# Redesigning a nanobody against a Streptomyces HAD family hydrolase

Our target was a HAD family hydrolase from Streptomyces.

Target sequence: MDQQPSGTPSTVTPAAVPGPAEPPPPPVVAVAAAAERAAPAGDTWDGAHIVWDWNGTLLHDIDVVLEATNASFHEIGMPPITLEHYRELYCVPIPRFYQRLLGRVPSAAEWEVMDGAFHRHYFARCERAELAADCADLLAGWTAGGGTQSVCSLAPHDRLLPWVARLGIERHFVRIDGDLGTGTREGKAAAMARHVTELPGVSAERTVVIGDAADDARAARHAGAKAVLYSGGSHSRASLEKVGVPVVDTLTEAVAVARTLVV

Starting nanobody, numbered sequentially along the chain: QVQLVESGGGLVQAGGSLRLSCAASGYLSINAAIGWFRQAPGKEREGVAAMSWEVGITLYADSVKGRFTISRDKGKNTVYLQMDSLKPEDTATYYCAARDLFGPEYSERQWGQGTQVTVSS

Every structure and binding effect here came from a prediction, so take each as a presumably reasonable guess rather than a measurement.

## Round 1

We began with three substitutions: E to D at position 54, L to Y at 101 and Y to L at 106. Together they likely made the binder much looser. Originally, binder E54 lay against target P93 and L101 against target D115, while Y106 grazed target H119 and P156. The variant could not be placed reliably, leaving no new contacts to interpret. The starting design remained the running best.

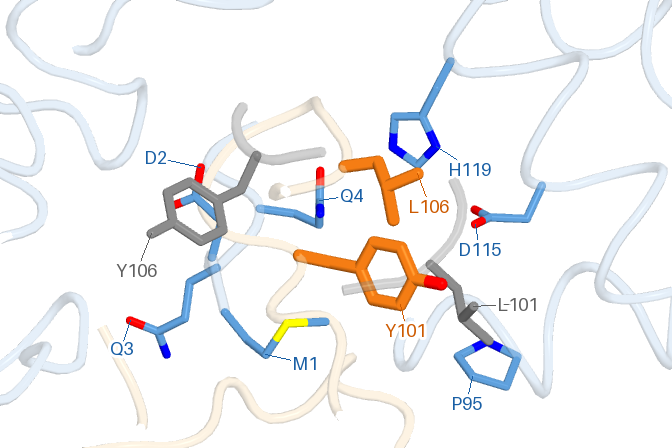
L to Y at 101 and Y to L at 106, overlaid on the earlier pose, with old side chains gray, new ones orange and target residues, including D115 and H119, blue. Dashes in these pictures mark polar contacts in a single prediction; some don't hold up in repeat predictions, and the text doesn't count them.

## Round 2

With T to M at position 58 and E to I at 105, predicted engagement of the target waned. Neither residue at 58 made steady contact. The isoleucine kept glutamate's contacts with target L154 and A155 and added P156, but binder V55 lost target R96. Perhaps position 105 prefers a polar side chain, though neither substitution was tested alone.

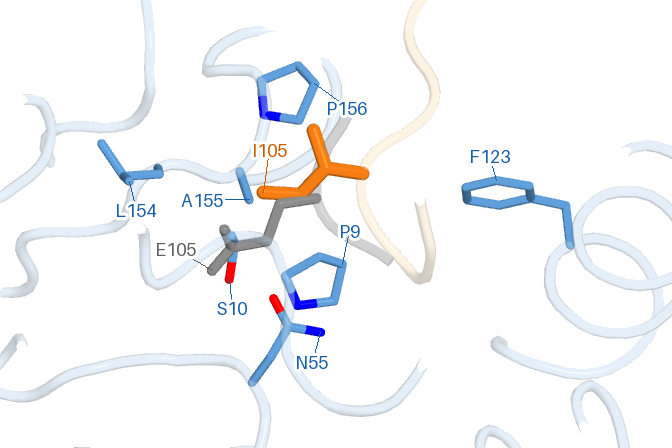
E to I at 105, beside target L154, A155 and P156.

## Round 3

We introduced F to W at position 102, and what we got was a steep decline in predicted binding. Phenylalanine had nestled among target I94, Y98, W111, M114 and F118, its backbone hydrogen-bonded to D115. With tryptophan, no trustworthy pose emerged. Presumably this largely hydrophobic pocket had no room for the bigger ring system.

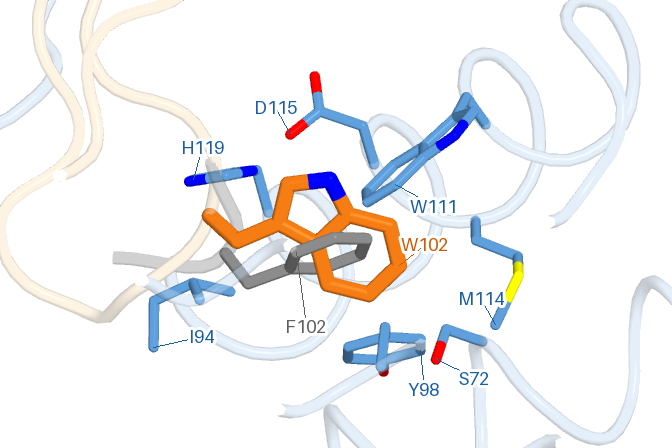
F to W at 102, among target I94, Y98, W111 and M114.

## Round 4

The variant with V to I at position 55 and G to S at 103 gained a great deal of predicted affinity. Valine had touched target P93 and R96; the longer isoleucine also reached P95. Serine kept glycine's backbone hydrogen bond to target H119, and binder P104 picked up target F118. Fuller packing, a stiffer CDR3 loop or both may have helped. We carried both substitutions forward.

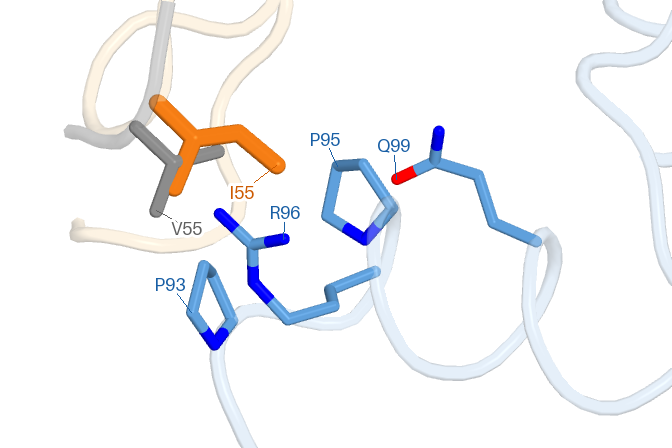
V to I at 55, beside target P93, P95 and R96.

## Round 5

I to L at position 57, D to V at 100 and E to R at 105 were together predicted to enhance affinity over the running best. Binder residue 57 moved from target Q99 to V105 and W111, natural partners for leucine. Residue 100 traded a salt bridge with target R185 for a backbone hydrogen bond to H119.

Now consider the charges. Binder E105 had sat near target D53, acid beside acid. Arginine kept the contacts with target N55, L154 and A155 while presumably relieving that repulsion. We could not divide the credit, and all three joined the running best.

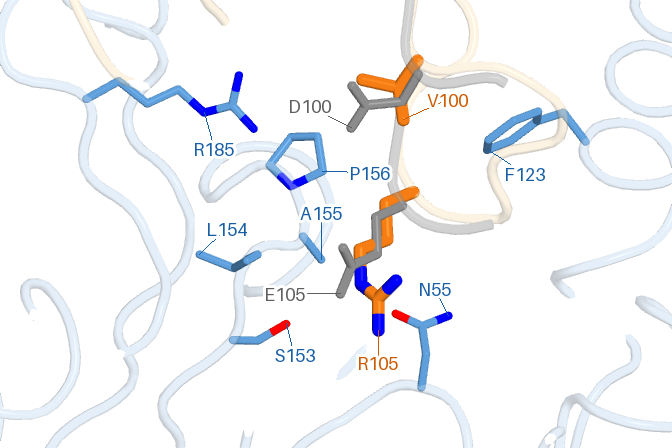
E to R at 105 and D to V at 100, with target N55, L154, A155 and R185.

## Round 6

P to F at position 104 with R to E at 105 likely made the binder far looser than the running best. Phenylalanine added target V65 to proline's contact with Y122, but glutamate left the target's N55, L154 and A155 patch. The pose moved, and binder R99 and V100 lost contacts with target H119. Either the bulk or the restored negative charge could have been responsible.

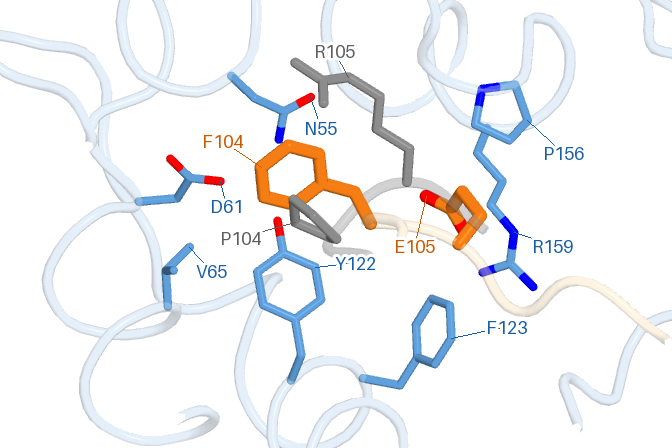
P to F at 104 and R to E at 105, with target N55, V65 and Y122.

## Round 7

With Y to W at position 27, R to F at 99 and Y to N at 106, modelled engagement waned sharply. Tryptophan stayed on the target's R185 to G187 loop, but the pose shifted, and residue 99 lost its salt bridge to target D115. Binder Y106 had hydrogen-bonded to target H119, L154 and D179; asparagine merely rested on P156. Those polar losses plausibly drove the decline.

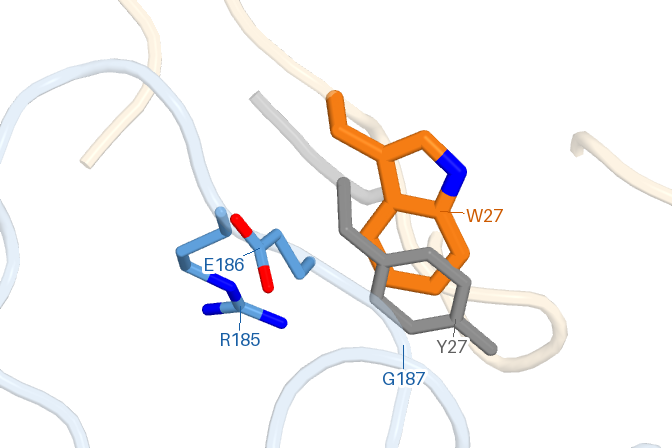
Y to W at 27, beside target R185, E186 and G187.

## Round 8

We introduced N to S at position 31, L to F at 57 and L to G at 101, and got a large drop in computed binding. Binder N31 had hydrogen-bonded to the backbone of target I94, L57 had covered target V105 and W111, and L101 had met target P95 and D115. The variant's placement was too uncertain to tell us which mattered.

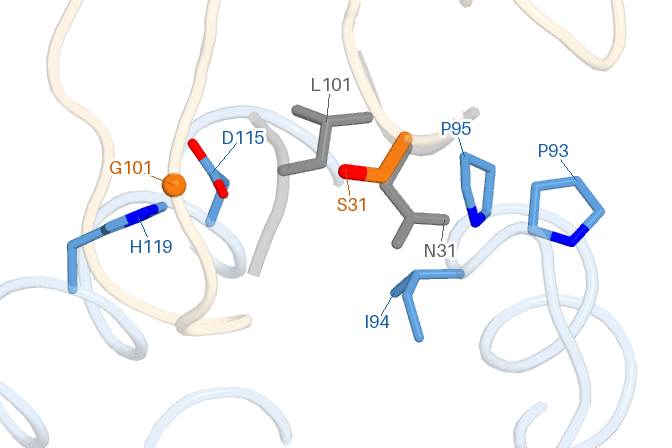
N to S at 31 and L to G at 101, overlaid on the earlier pose near target I94, P95 and D115.

## Round 9

The variant with P to T at position 104 roughly kept its predicted affinity. Threonine retained target Y122 and added F118, while binder R105 let go of target N55. Proline's ring was apparently dispensable, but without a clear gain we kept it.

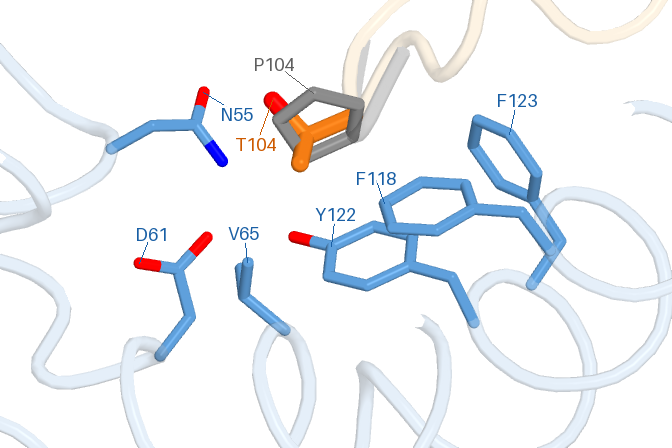
P to T at 104, beside target F118 and Y122.

## Round 10

L to I at position 57 with R to Y at 109 was predicted to reduce affinity compared with the running best. Where leucine had leaned on target V105 and W111, isoleucine only brushed Q99 and V105. Tyrosine offered nothing steady in place of arginine's salt bridge to target E112. Either loss could explain the result.

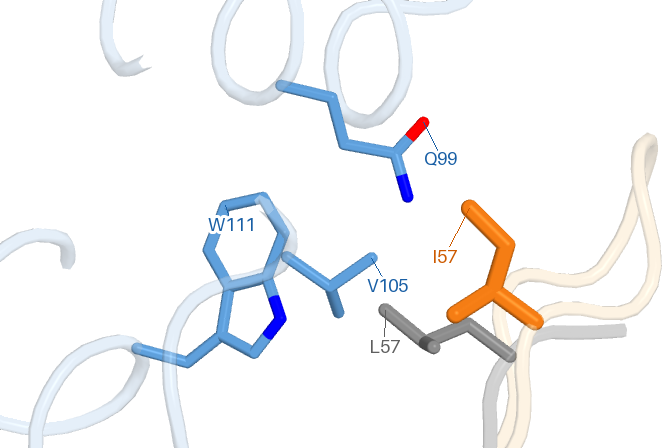
L to I at 57, with target Q99, V105 and W111.

## Round 11

I to M at position 30 likely made the binder neither tighter nor looser. Both hydrophobic side chains sat on target V92 and P93, which seemed to accept either shape, although the pose moved and binder L57 lost target V105. Isoleucine stayed.

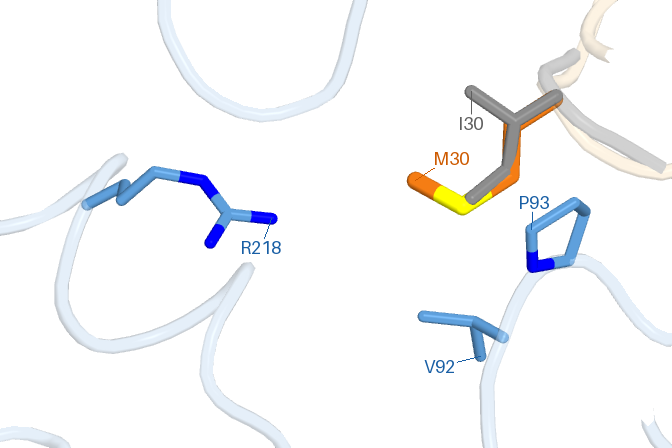
I to M at 30, beside target V92 and P93.

## Round 12

With Y to F at position 27, predicted engagement persisted essentially unchanged. The ring still lay against target E186 and G187, though a backbone hydrogen bond with R185 disappeared. Neither that bond nor the hydroxyl seemed essential. We retained tyrosine.

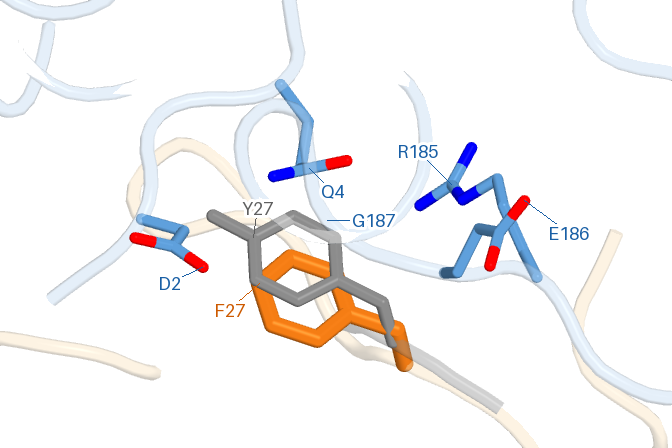
Y to F at 27, beside target R185, E186 and G187.

## Round 13

We introduced L to I at position 59, Y to M at 106 and E to R at 108, and what we got was much weaker predicted binding. Residue 59 kept target A108 but lost W111, and residue 108 had no steady partner before or after. Methionine only skimmed target H119 and F123, forfeiting tyrosine's hydrogen bonds. That made position 106 a suspect again, without isolating it.

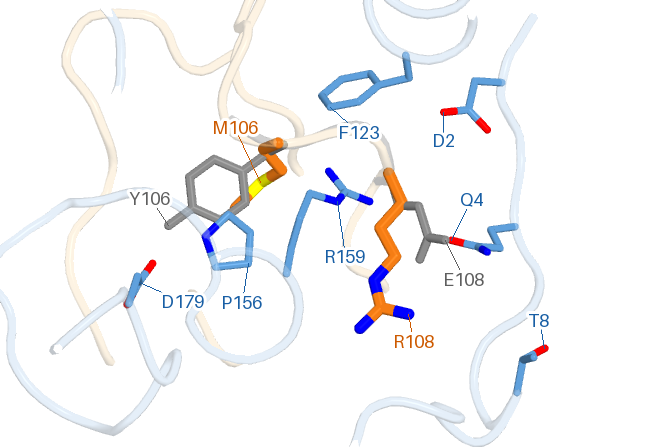
Y to M at 106 and E to R at 108, with target F123, P156 and D179.

## Round 14

The variant with Y to L at position 27, I to Q at 55 and S to Q at 103 lost much of its predicted affinity. No dependable pose remained, so we had only the old contacts to reason from. The aromatic ring by target E186 and G187 was gone, as was the hydrophobic partner for target P93. Glutamine may also have been too large where serine's backbone had held target H119.

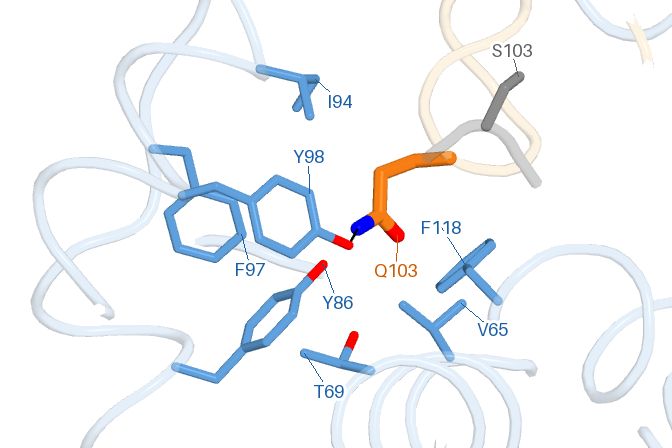
S to Q at 103, with target I94, Y98 and F118.

## Round 15

S to L at position 52, compared with the running best, was predicted to enhance affinity. Serine had touched only target P95; leucine reached both P95 and W111, and binder N31 also gained target P95. This substitution stood alone, so it earned the credit, probably by covering more hydrophobic surface. We carried it forward.

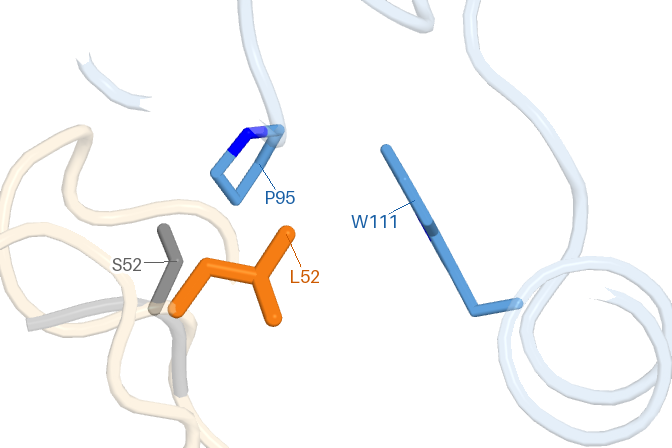
S to L at 52, beside target P95 and W111.

## Round 16

With P to E at position 104 and S to A at 107, computed engagement waned. Residue 104 left target Y122 for F123 and a salt bridge with R159, while alanine lost serine's contact with target F123. The binder shifted, and its Y27 came away from target E186 and G187. The new salt bridge apparently could not repay those losses.

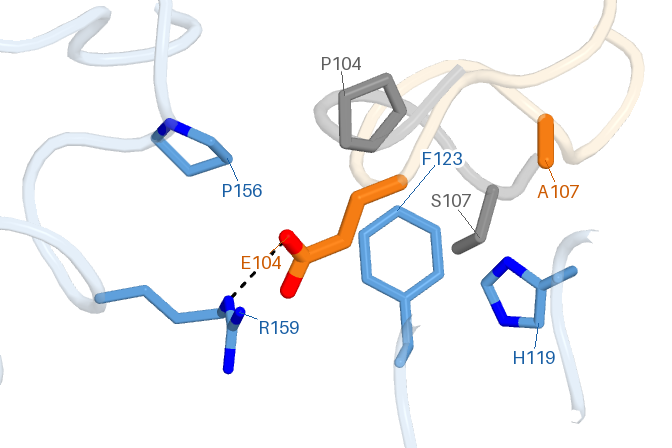
P to E at 104 and S to A at 107, near target F123 and R159, with the old binder overlaid on the new pose.

## Round 17

I to V at position 55, S to F at 103 and R to E at 105 likely left the binder far looser. Valine lost target P93, phenylalanine kept the backbone bond to target H119, and glutamate lost target L154 and a backbone bond to R159. Binder L57 also slipped off target W111, and new contacts elsewhere did not compensate. Crowding at 103 or renewed repulsion at 105 may have contributed.

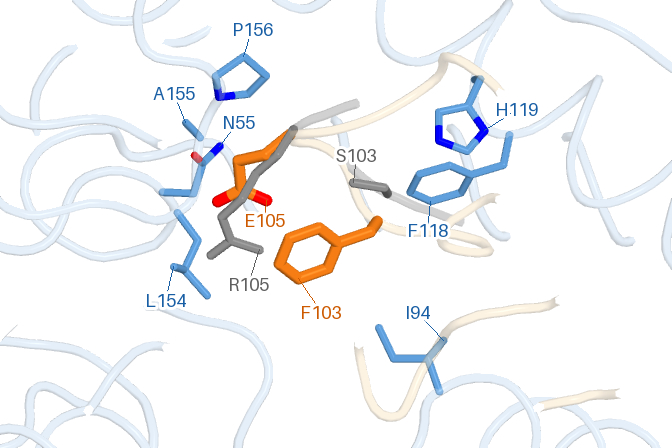
R to E at 105 and S to F at 103, with target N55, H119, L154 and A155.

## The overall best design

The best design came from round 15 and was predicted to bind far better than the start, with a confidently modelled interface. It carried L52, I55, L57, V100, S103 and R105.

Final sequence: QVQLVESGGGLVQAGGSLRLSCAASGYLSINAAIGWFRQAPGKEREGVAAMLWEIGLTLYADSVKGRFTISRDKGKNTVYLQMDSLKPEDTATYYCAARVLFSPRYSERQWGQGTQVTVSS

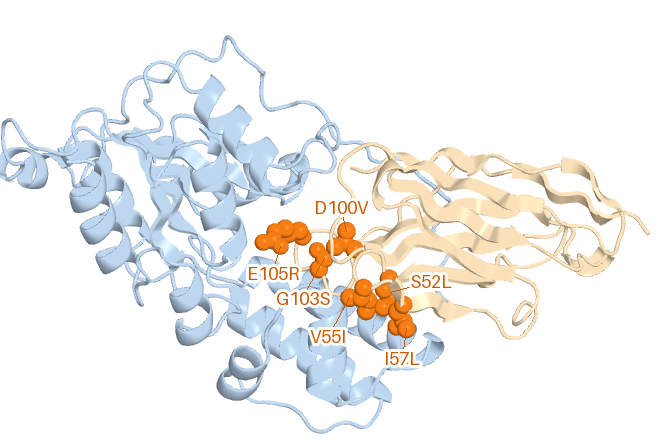
The final complex, with the target pale blue, the binder pale orange and side chains that differ from the start as orange spheres.

So what did this target want? The predictions favored phenylalanine at binder position 102, filling the pocket around target Y98, W111 and F118. Nearby, they favored aliphatic side chains at binder positions 52, 55, 57 and 59, spread over target P93, P95, V105 and W111. Among those, only leucine at 52 was tested alone.

The polar preferences rested on combined substitutions: binder R99 paired with target D115, R109 within reach of target E112, N31 bonded to target I94, Y106 bonded to target L154 and D179, and arginine rather than glutamate at 105. Binder position 103 did best small, while 27 tolerated phenylalanine, 30 methionine and 104 threonine.

The predictions argued most directly against tryptophan at 102. More tentatively, they favored avoiding bulk at 103, negative charge at 105 and the loss of tyrosine at 106.